# Nanobody variants against a pyridoxamine 5'-phosphate oxidase family protein

The target was a pyridoxamine 5'-phosphate oxidase family protein from Myxococcota.

Target sequence: MIRELQTAEIDRLLRSEIIGRLGFHARGRTDVVPITYVFDGKSIIGHTGLGHKVMMMRENPSVCFEVDHIDRTGGWESVLVHGEFQELHDDDATHALDALLDHIAAFERLDKRPVTHGAGRFAPGGGERPEVVFRIAIEDKTGRGGTILQRGA

Starting nanobody, numbered sequentially along the chain: QVQLVESGGGLVQAGGSLRLSCAASGSIFGINVMGWYRQAPGKQRELVAVILPFDTILYADSVEGRSTISSDNAKNTVYLQLSSLKPEDTAVYYCNAQVRLPSNPGVPEDYWGQGTQVTVSS

Predicted structure:
């Protein structure tokens, strides 16, 4: 029914998706927001505008990140990452952002649909708002899979 | 100047296999993305398979399970192994790479090969 994913399955899911959910907590408040990301084998790389979420993660860099996939048969997989928010700068930020944009472009071409970066509130890399390029240094990752239960079964 | 040269195309019967190769030559600082596109008669060019940064590989649904993309980074070469070929795989296959030149290593530029014909007969 519900199973734990092997490491190879966890990494495969992280590589095959481009939108996940970032969770963070500071000053008694917990928020979850969608982010566009890429997995580089050790970290979750993302970008965001400067704002409250970045200020919260600067205060408390202990974050979590979730990604999932539900196929047409109702099979599902989900990965939870715990890690540390770290801002990237200079060449590191440029290389990470370039890789992220390459992944977004390939996903659009293969899916033949517009990519809106999930919530539709994030500027794709080139907006006028200040950009923060970051990584989540992965401390722990776990995964689960199963099948969506049918009602009345 | 950077040149992409494809090879390995040809005529093959349905159910057969082909291995396409693409070598990038010239003065190259780095290659960010390498992949294969194809264009069938009367259709738009479509992505078939790509190797992205951090060794992420993506395939079009139409070839998933029937293709393998791989690279030899020392030779700046990408390969596409196609198997279980179908008549609808008939197309000109193009190599594409995003290449950074020594003169401007911060800005990758797209390069395309001239294409290699793959024809699958029934």
């Amino acid at each position: 029914m519900i199973r734990e994913l092997q490491t190879a399955e966890i990494d495969r899911l992280l590589r095959s998706e481009i939108i996940g959910r970032l969770g963070f907590h500071a000053r008694g408040r917990t928020d979850v927001v969608p982010i566009t990301y890429v997995f580089d084998g050790k970290s979750i790389i993302g970008h965001t505008g400067l704002g409250h979420k970045v200020m919260m993660m600067r205060e408390n860099p202990s974050v979590c990140f979730e990604v999932d996939h539900i196929d047409r048969t109702g099979g599902w997989e989900s990965v939870l990452v715990h890690g540390e928010f770290q801002e990237l700068h200079d060449d590191d930020a440029t290389h990470a952002l370039d890789a992220l944009l390459d992944h977004i472009a390939a996903f659009e071409r293969l899916d033949k649909r517009p990519v809106t970066h999930g919530a539709g509130r994030f500027a794709p890399g080139g907006g006028e708002r200040p950009e923060v390029v970051f990584r989540i240094a992965i401390e722990d990752k776990t995964g689960r899979g199963g099948t969506i239960l049918q009602r009345g079964a | 100047q950077v040149q992409l040269v494809e090879s390995g195309g040809g005529l093959v019967q349905a159910g057969g296999s082909l291995r396409l190769s693409c070598a990038a030559s010239g003065s190259i600082f780095g290659i960010n993305v390498m992949g294969w596109y194809r264009q069938a008669p009367g259709k738009q060019r479509e992505l078939v398979a790509v190797i992205l940064p951090f060794d992420t590989i993506l395939y079009a649904d139409s070839v998933e399970g029937r293709s393998t993309i791989s690279s030899d980074n020392a030779k700046n070469t990408v390969y596409l192994q196609l198997s279980s070929l179908k008549p609808e795989d008939t197309a000109v296959y193009y190599c594409n790479a995003q290449v950074r030149l020594p003169s401007n290593p911060g800005v990758p530029e797209d390069y395309w090969g001239q294409g290699t014909q793959v024809t699958v007969s029934s």

All structures and outcomes described here were computed, and none was measured experimentally.

## The binder's CDR2 loop

The first candidate swapped proline 53 to histidine and glutamine 98 to asparagine, and its predicted interface was far worse than that of the starting design. In CDR2, Pro53 had rested on the target's Ala99, Asp102 and His103, with a backbone hydrogen bond to the last. Histidine gained a hydrogen bond to Asp102 but lost His103 altogether, which may have been a poor trade. Position 98, in CDR3, only grazed the target's Asp102 with either side chain.

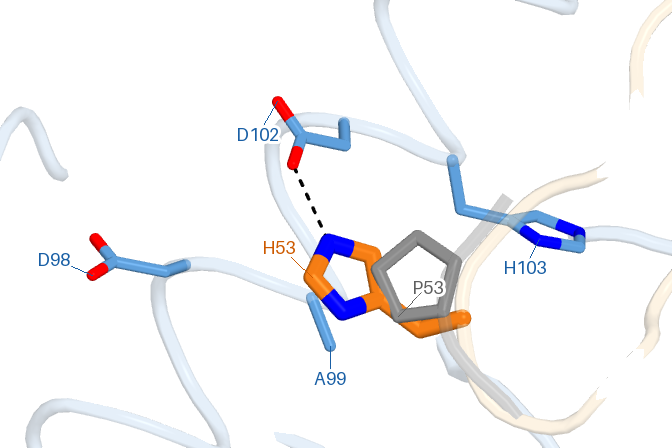
Proline 53 to histidine beside the target's Asp102 and His103, with the old side chain in gray, the new one in orange and target residues in blue. In every panel, a dashed line is a polar contact in that particular model; the text goes by what most predictions agree on, which may be fewer bonds.

Swapping phenylalanine 54 to leucine and threonine 56 to asparagine was predicted to hinder binding severely. Phe54 had lain against the target's Val38, Asp40, Ile45 and Ala99, its backbone hydrogen-bonded to Arg15, while Thr56 bonded to the same arginine and touched His103. The variant could not be placed with confidence. Leucine may have filled this largely nonpolar site less well than a flat ring.

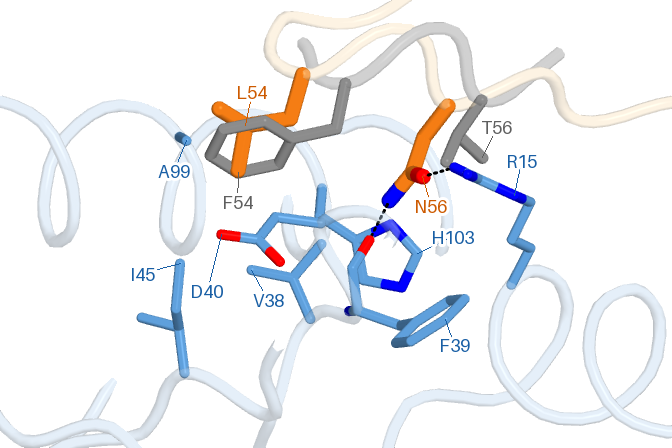
Phenylalanine 54 to leucine and threonine 56 to asparagine, with the target's Arg15, Val38, Ile45 and His103.

The next candidate changed phenylalanine 54 to tyrosine and leucine 58 to isoleucine, and the computed verdict was a large loss. Leu58 had covered the target's Ala106 and Leu110, a hydrophobic patch on a helix. Both swaps were chemically modest, yet no reliable pose emerged, and the contacts did not reveal why.

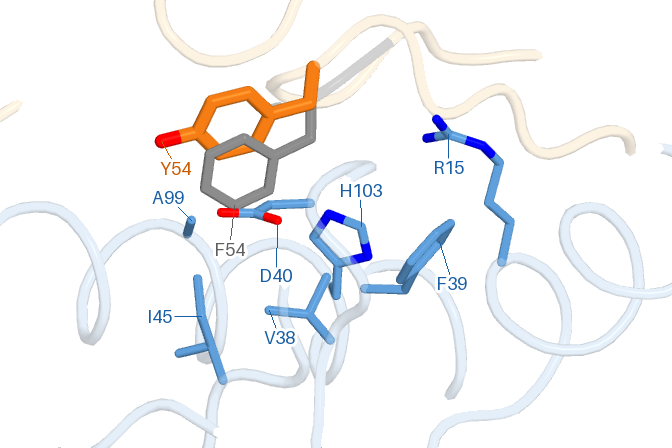
Phenylalanine 54 to tyrosine, laid onto the earlier pose, near the target's Val38, Asp40 and Ile45.

Leucine 52 to tyrosine, with aspartate 55 to tyrosine, was expected to disfavor complex formation strongly. Leu52 had fitted against the target's Asp102, His103 and Ala106, whereas Asp55 only brushed Arg15. The binding mode became uncertain, perhaps because a large ring did not suit the place leucine had held against the helix.

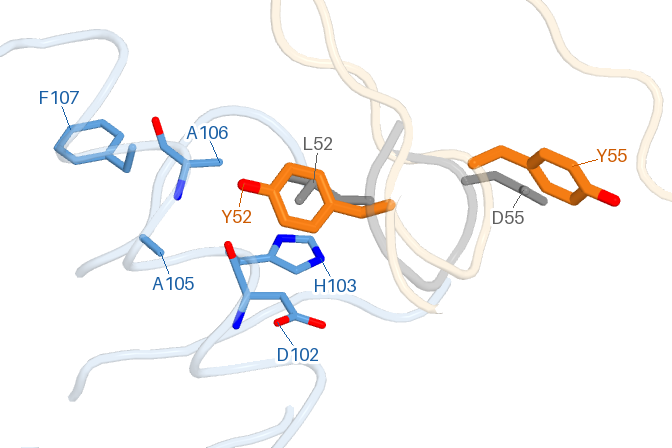
Leucine 52 to tyrosine and aspartate 55 to tyrosine, laid onto the earlier pose, by the target's Asp102, His103 and Ala106.

## The target's Asp98 and Asp102 and the surrounding surface

With asparagine 32 to arginine and glutamine 98 to arginine, the predicted interface was better than that of the running best. Both original residues had scarcely reached the target's Asp102. Arg32, in CDR1, now formed salt bridges with the target's Asp98 and Asp102, also packing against Asp98 and hydrogen-bonding to its backbone. The binder's Arg98 added a salt bridge to Asp102. Long, positive side chains plausibly suited these two acids, one helical turn apart, though the contribution of each swap was not separated. This candidate became the running best.

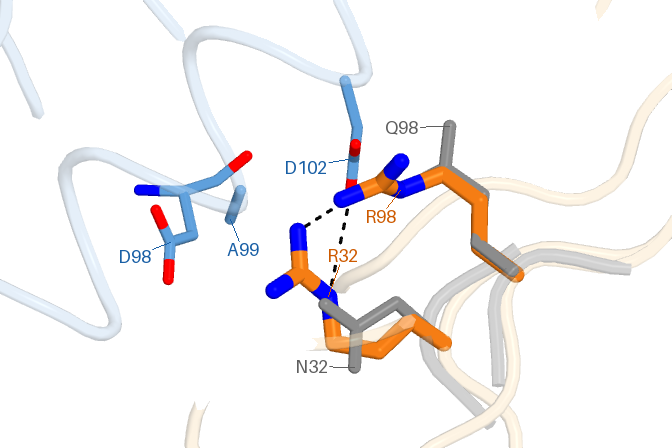
Asparagine 32 to arginine and glutamine 98 to arginine, facing the target's Asp98 and Asp102.

On this background, threonine 56 to isoleucine and arginine 98 to glutamate were predicted to impair binding greatly. Thr56 had rested on the target's His103, and Arg98 had paired with Asp102. No dependable pose remained. Glutamate would have brought a negative charge toward an acidic surface, while isoleucine removed a hydroxyl and added bulk.

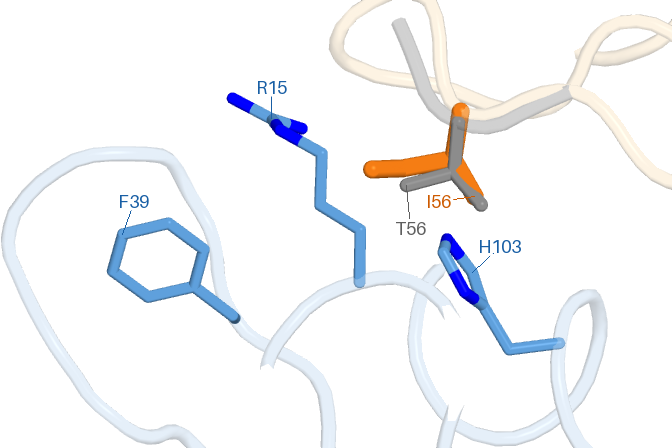
Threonine 56 to isoleucine, laid onto the earlier pose, near the target's Arg15 and His103.

Phenylalanine 54 to isoleucine was then combined with arginine 98 to tyrosine, and the modelled result was a heavy loss. The pair removed both the ring beside the target's Val38 and Ile45 and a charge partner for Asp102. Either might explain why the variant found no convincing placement.

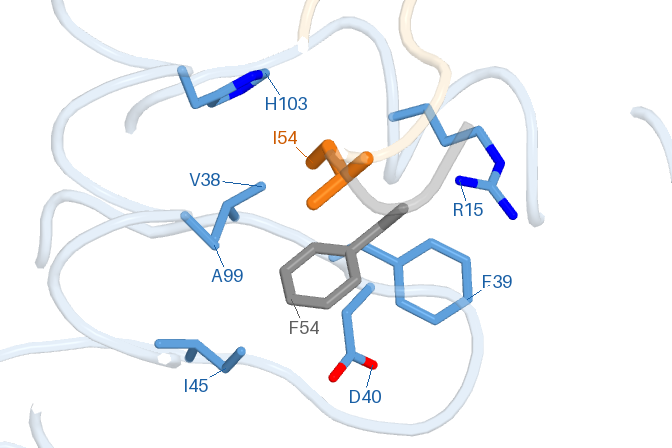
Phenylalanine 54 to isoleucine among the target's Val38, Asp40, Ile45 and Ala99.

Proline 53 to glycine and threonine 56 to serine were computed to make complex formation much less favorable. Pro53 had packed on the target's Ala99 and Asp102, and both binder residues had engaged His103. The smaller side chains offered less packing surface, and glycine may also have loosened the loop. The pose was left unresolved.

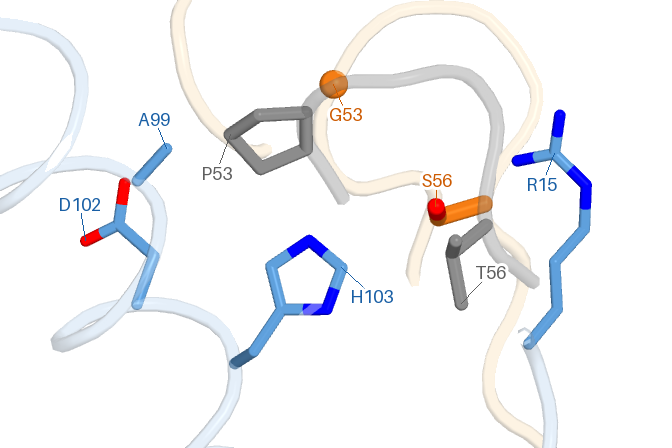
Proline 53 to glycine and threonine 56 to serine, laid onto the earlier pose, with the target's Ala99, Asp102 and His103.

Arginine 32 to glycine and threonine 56 to tyrosine gave a predicted interface far poorer than that of the running best. Gly32 kept no stable contact where arginine had bridged the target's two aspartates. The binder adopted a different pose, in which Tyr56 had left the target's His103 to lie against Thr36, Leu101, Ile104 and Thr116 and hydrogen-bond to His47. These new contacts apparently did not make up for the original arrangement.

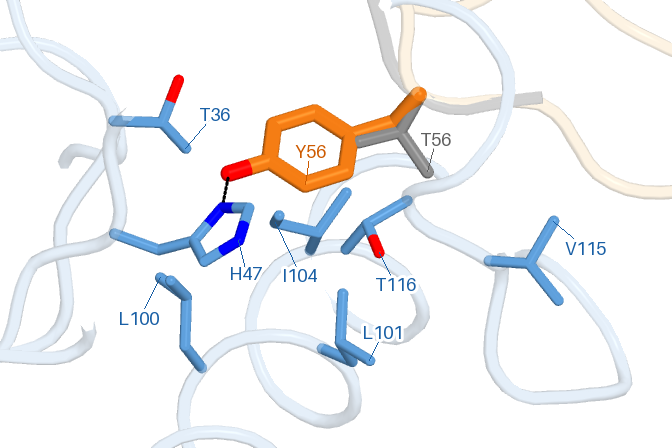
Threonine 56 to tyrosine, with the old binder laid onto the new pose, near the target's Thr36, His47, Leu101 and Ile104.

Swapping phenylalanine 54 to glutamine and arginine 100 to glutamine was expected to weaken binding sharply. Arg100, in CDR3, had made no lasting contact in the running best, whereas Phe54 had been well surrounded. A flexible polar amide was probably a poor match for the target's Val38, Ile45 and Ala99, although the swaps were not tried apart. No trustworthy pose was obtained.

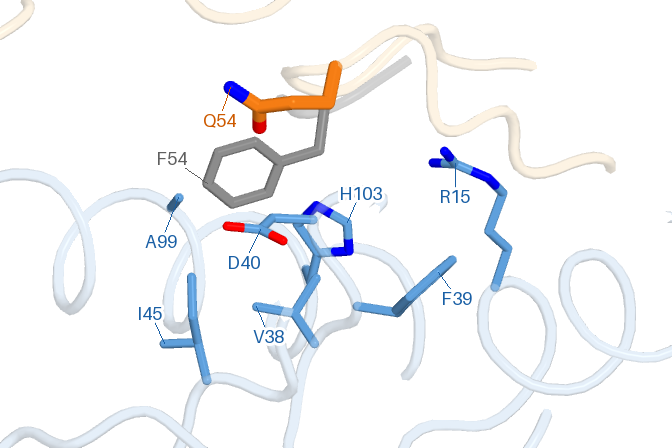
Phenylalanine 54 to glutamine, laid onto the earlier pose, beside the target's Val38, Ile45 and Ala99.

For arginine 32 to asparagine with leucine 52 to proline, the predicted verdict was a large loss. Asparagine could not reproduce the salt bridges to the target's Asp98 and Asp102. Proline shortened the side chain that had lain on His103 and Ala106 of the target and may have distorted CDR2. The complex had no well-defined geometry.

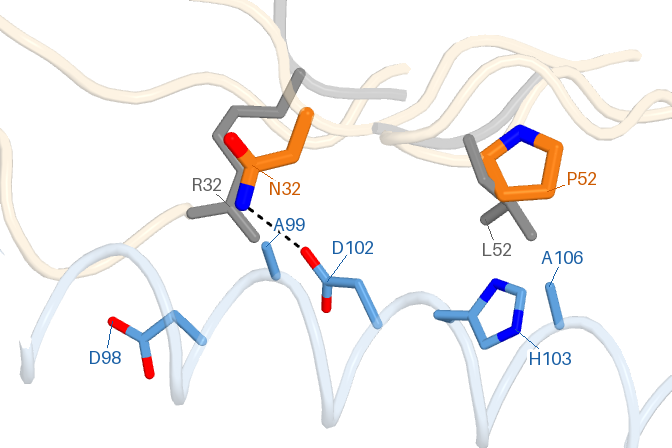
Arginine 32 to asparagine and leucine 52 to proline, along the target's Asp98, Asp102, His103 and Ala106.

Arginine 32 to leucine and leucine 58 to aspartate were predicted to work strongly against complex formation. In the running best, Arg32 met the target's aspartates and Leu58 lay on its Phe107 and Leu110. The swaps would have offered a hydrocarbon to the acidic patch and a charge to the hydrophobic one. Either mismatch could account for the lack of a credible pose.

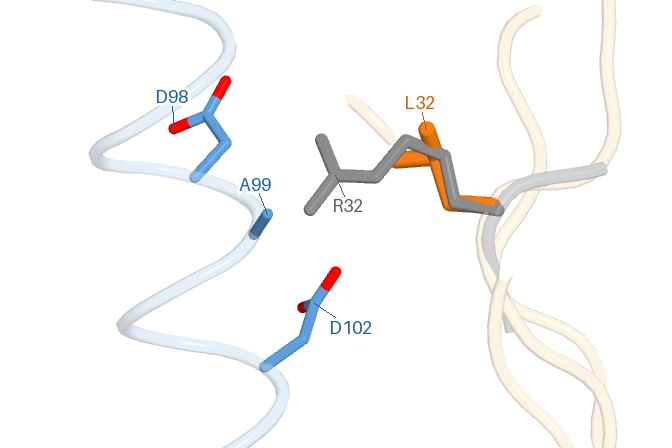
Arginine 32 to leucine, laid onto the earlier pose, opposite the target's Asp98 and Asp102.

## The site around the binder's position 54

With phenylalanine 54 to tyrosine and asparagine 104 to arginine, the modelled interface improved on that of the running best. Tyr54 kept the backbone hydrogen bond to the target's Arg15 and the packing on Val38, Asp40, Ile45 and Ala99, and extended to His95. Position 104, in CDR3, held no steady contact before or after, though its added charge might have complemented the target's acids at a distance. Tyrosine had fared badly alongside Ile58 on the starting background, so its effect evidently depended on, or was masked by, the other residues present. Both swaps were carried into the new running best.

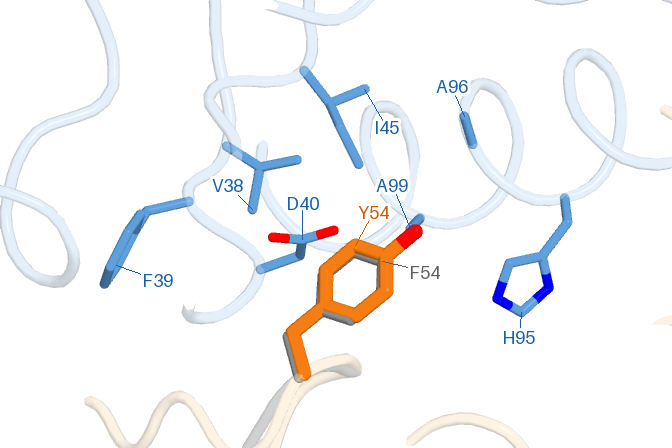
Phenylalanine 54 to tyrosine, with the target's Val38, Asp40, Ile45, His95 and Ala99.

Leucine 52 to glutamate and tyrosine 54 to isoleucine were predicted to hamper binding severely. Glutamate would have replaced nonpolar packing with a negative charge next to the target's Asp102, and isoleucine lacked the ring that had reached from Val38 to His95. The binder could no longer be positioned reliably.

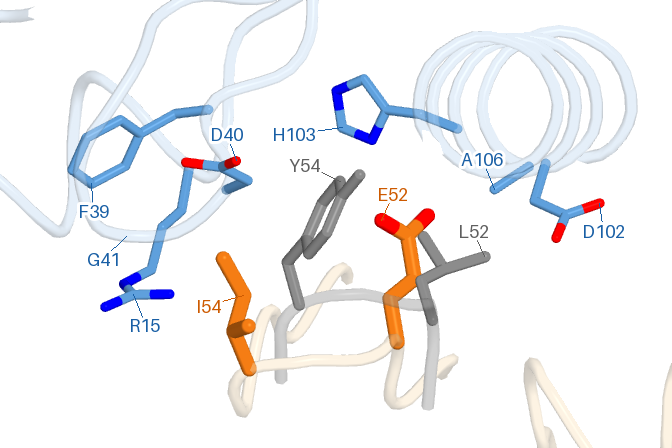
Leucine 52 to glutamate and tyrosine 54 to isoleucine, near the target's Arg15, Asp40, Asp102 and His103.

Arginine 32 was returned to asparagine and tyrosine 54 to phenylalanine, and the computed verdict was a steep loss. The pose shifted, taking Phe54 out of its former site and onto the target's Ile19, Pro34 and Thr36. Asn32 made no stable contact, but Arg32 had itself only skimmed the target's Asp102 in the running best, so lost salt bridges at this position were not a ready explanation. Since both restored residues had been compatible with the original pose, the contacts left the shift unexplained.

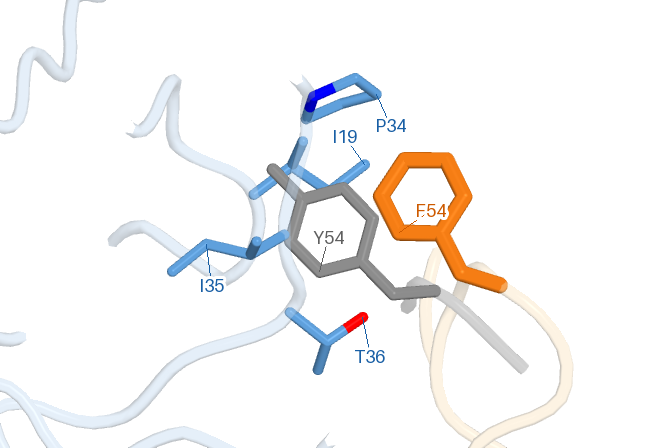
Tyrosine 54 to phenylalanine, with the old binder laid onto the new pose, by the target's Ile19, Pro34 and Thr36.

## The resulting interface

The best design overall carried Arg32, Tyr54, Arg98 and Arg104. It was predicted to be far better than the starting nanobody, and its interface was modelled with confidence.

Final sequence: QVQLVESGGGLVQAGGSLRLSCAASGSIFGIRVMGWYRQAPGKQRELVAVILPYDTILYADSVEGRSTISSDNAKNTVYLQLSSLKPEDTAVYYCNARVRLPSRPGVPEDYWGQGTQVTVSS

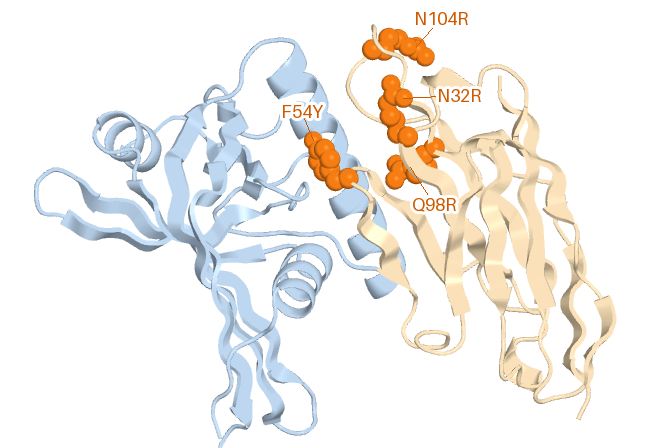
The final complex, with the target in pale blue, the binder in pale orange and the side chains that differ from the start as orange spheres.

The predictions favored a binder whose CDR2 fitted closely to the target. Leu52 and Pro53 lay along the helix from Ala99 to Ala106, Thr56 engaged Arg15 and His103, and Leu58 covered Phe107 and Leu110. Position 54 called for an aromatic ring near the target's Val38 and Ile45, with tyrosine in the best design. Outside CDR2, Val33 packed on the target's Asp102, the framework residues Tyr37 and Leu47 met its Arg109, and the binder's Asp110 formed a salt bridge with that arginine.

The predictions also favored positive charge near the target's Asp98 and Asp102, although the residue supplying it varied. In the final model the binder's Arg100 made these salt bridges, while its Arg98 sat close to the like charge of the target's Arg109.

The changes to avoid, on these predictions, were nonaromatic residues at 54, acids at 52, 58 or 98, removal of the arginines at 32 and 98, and reshaping of positions 52, 53, 56 and 58. Because every swap was made as one of a pair, this guidance rested on recurring patterns rather than on isolated effects.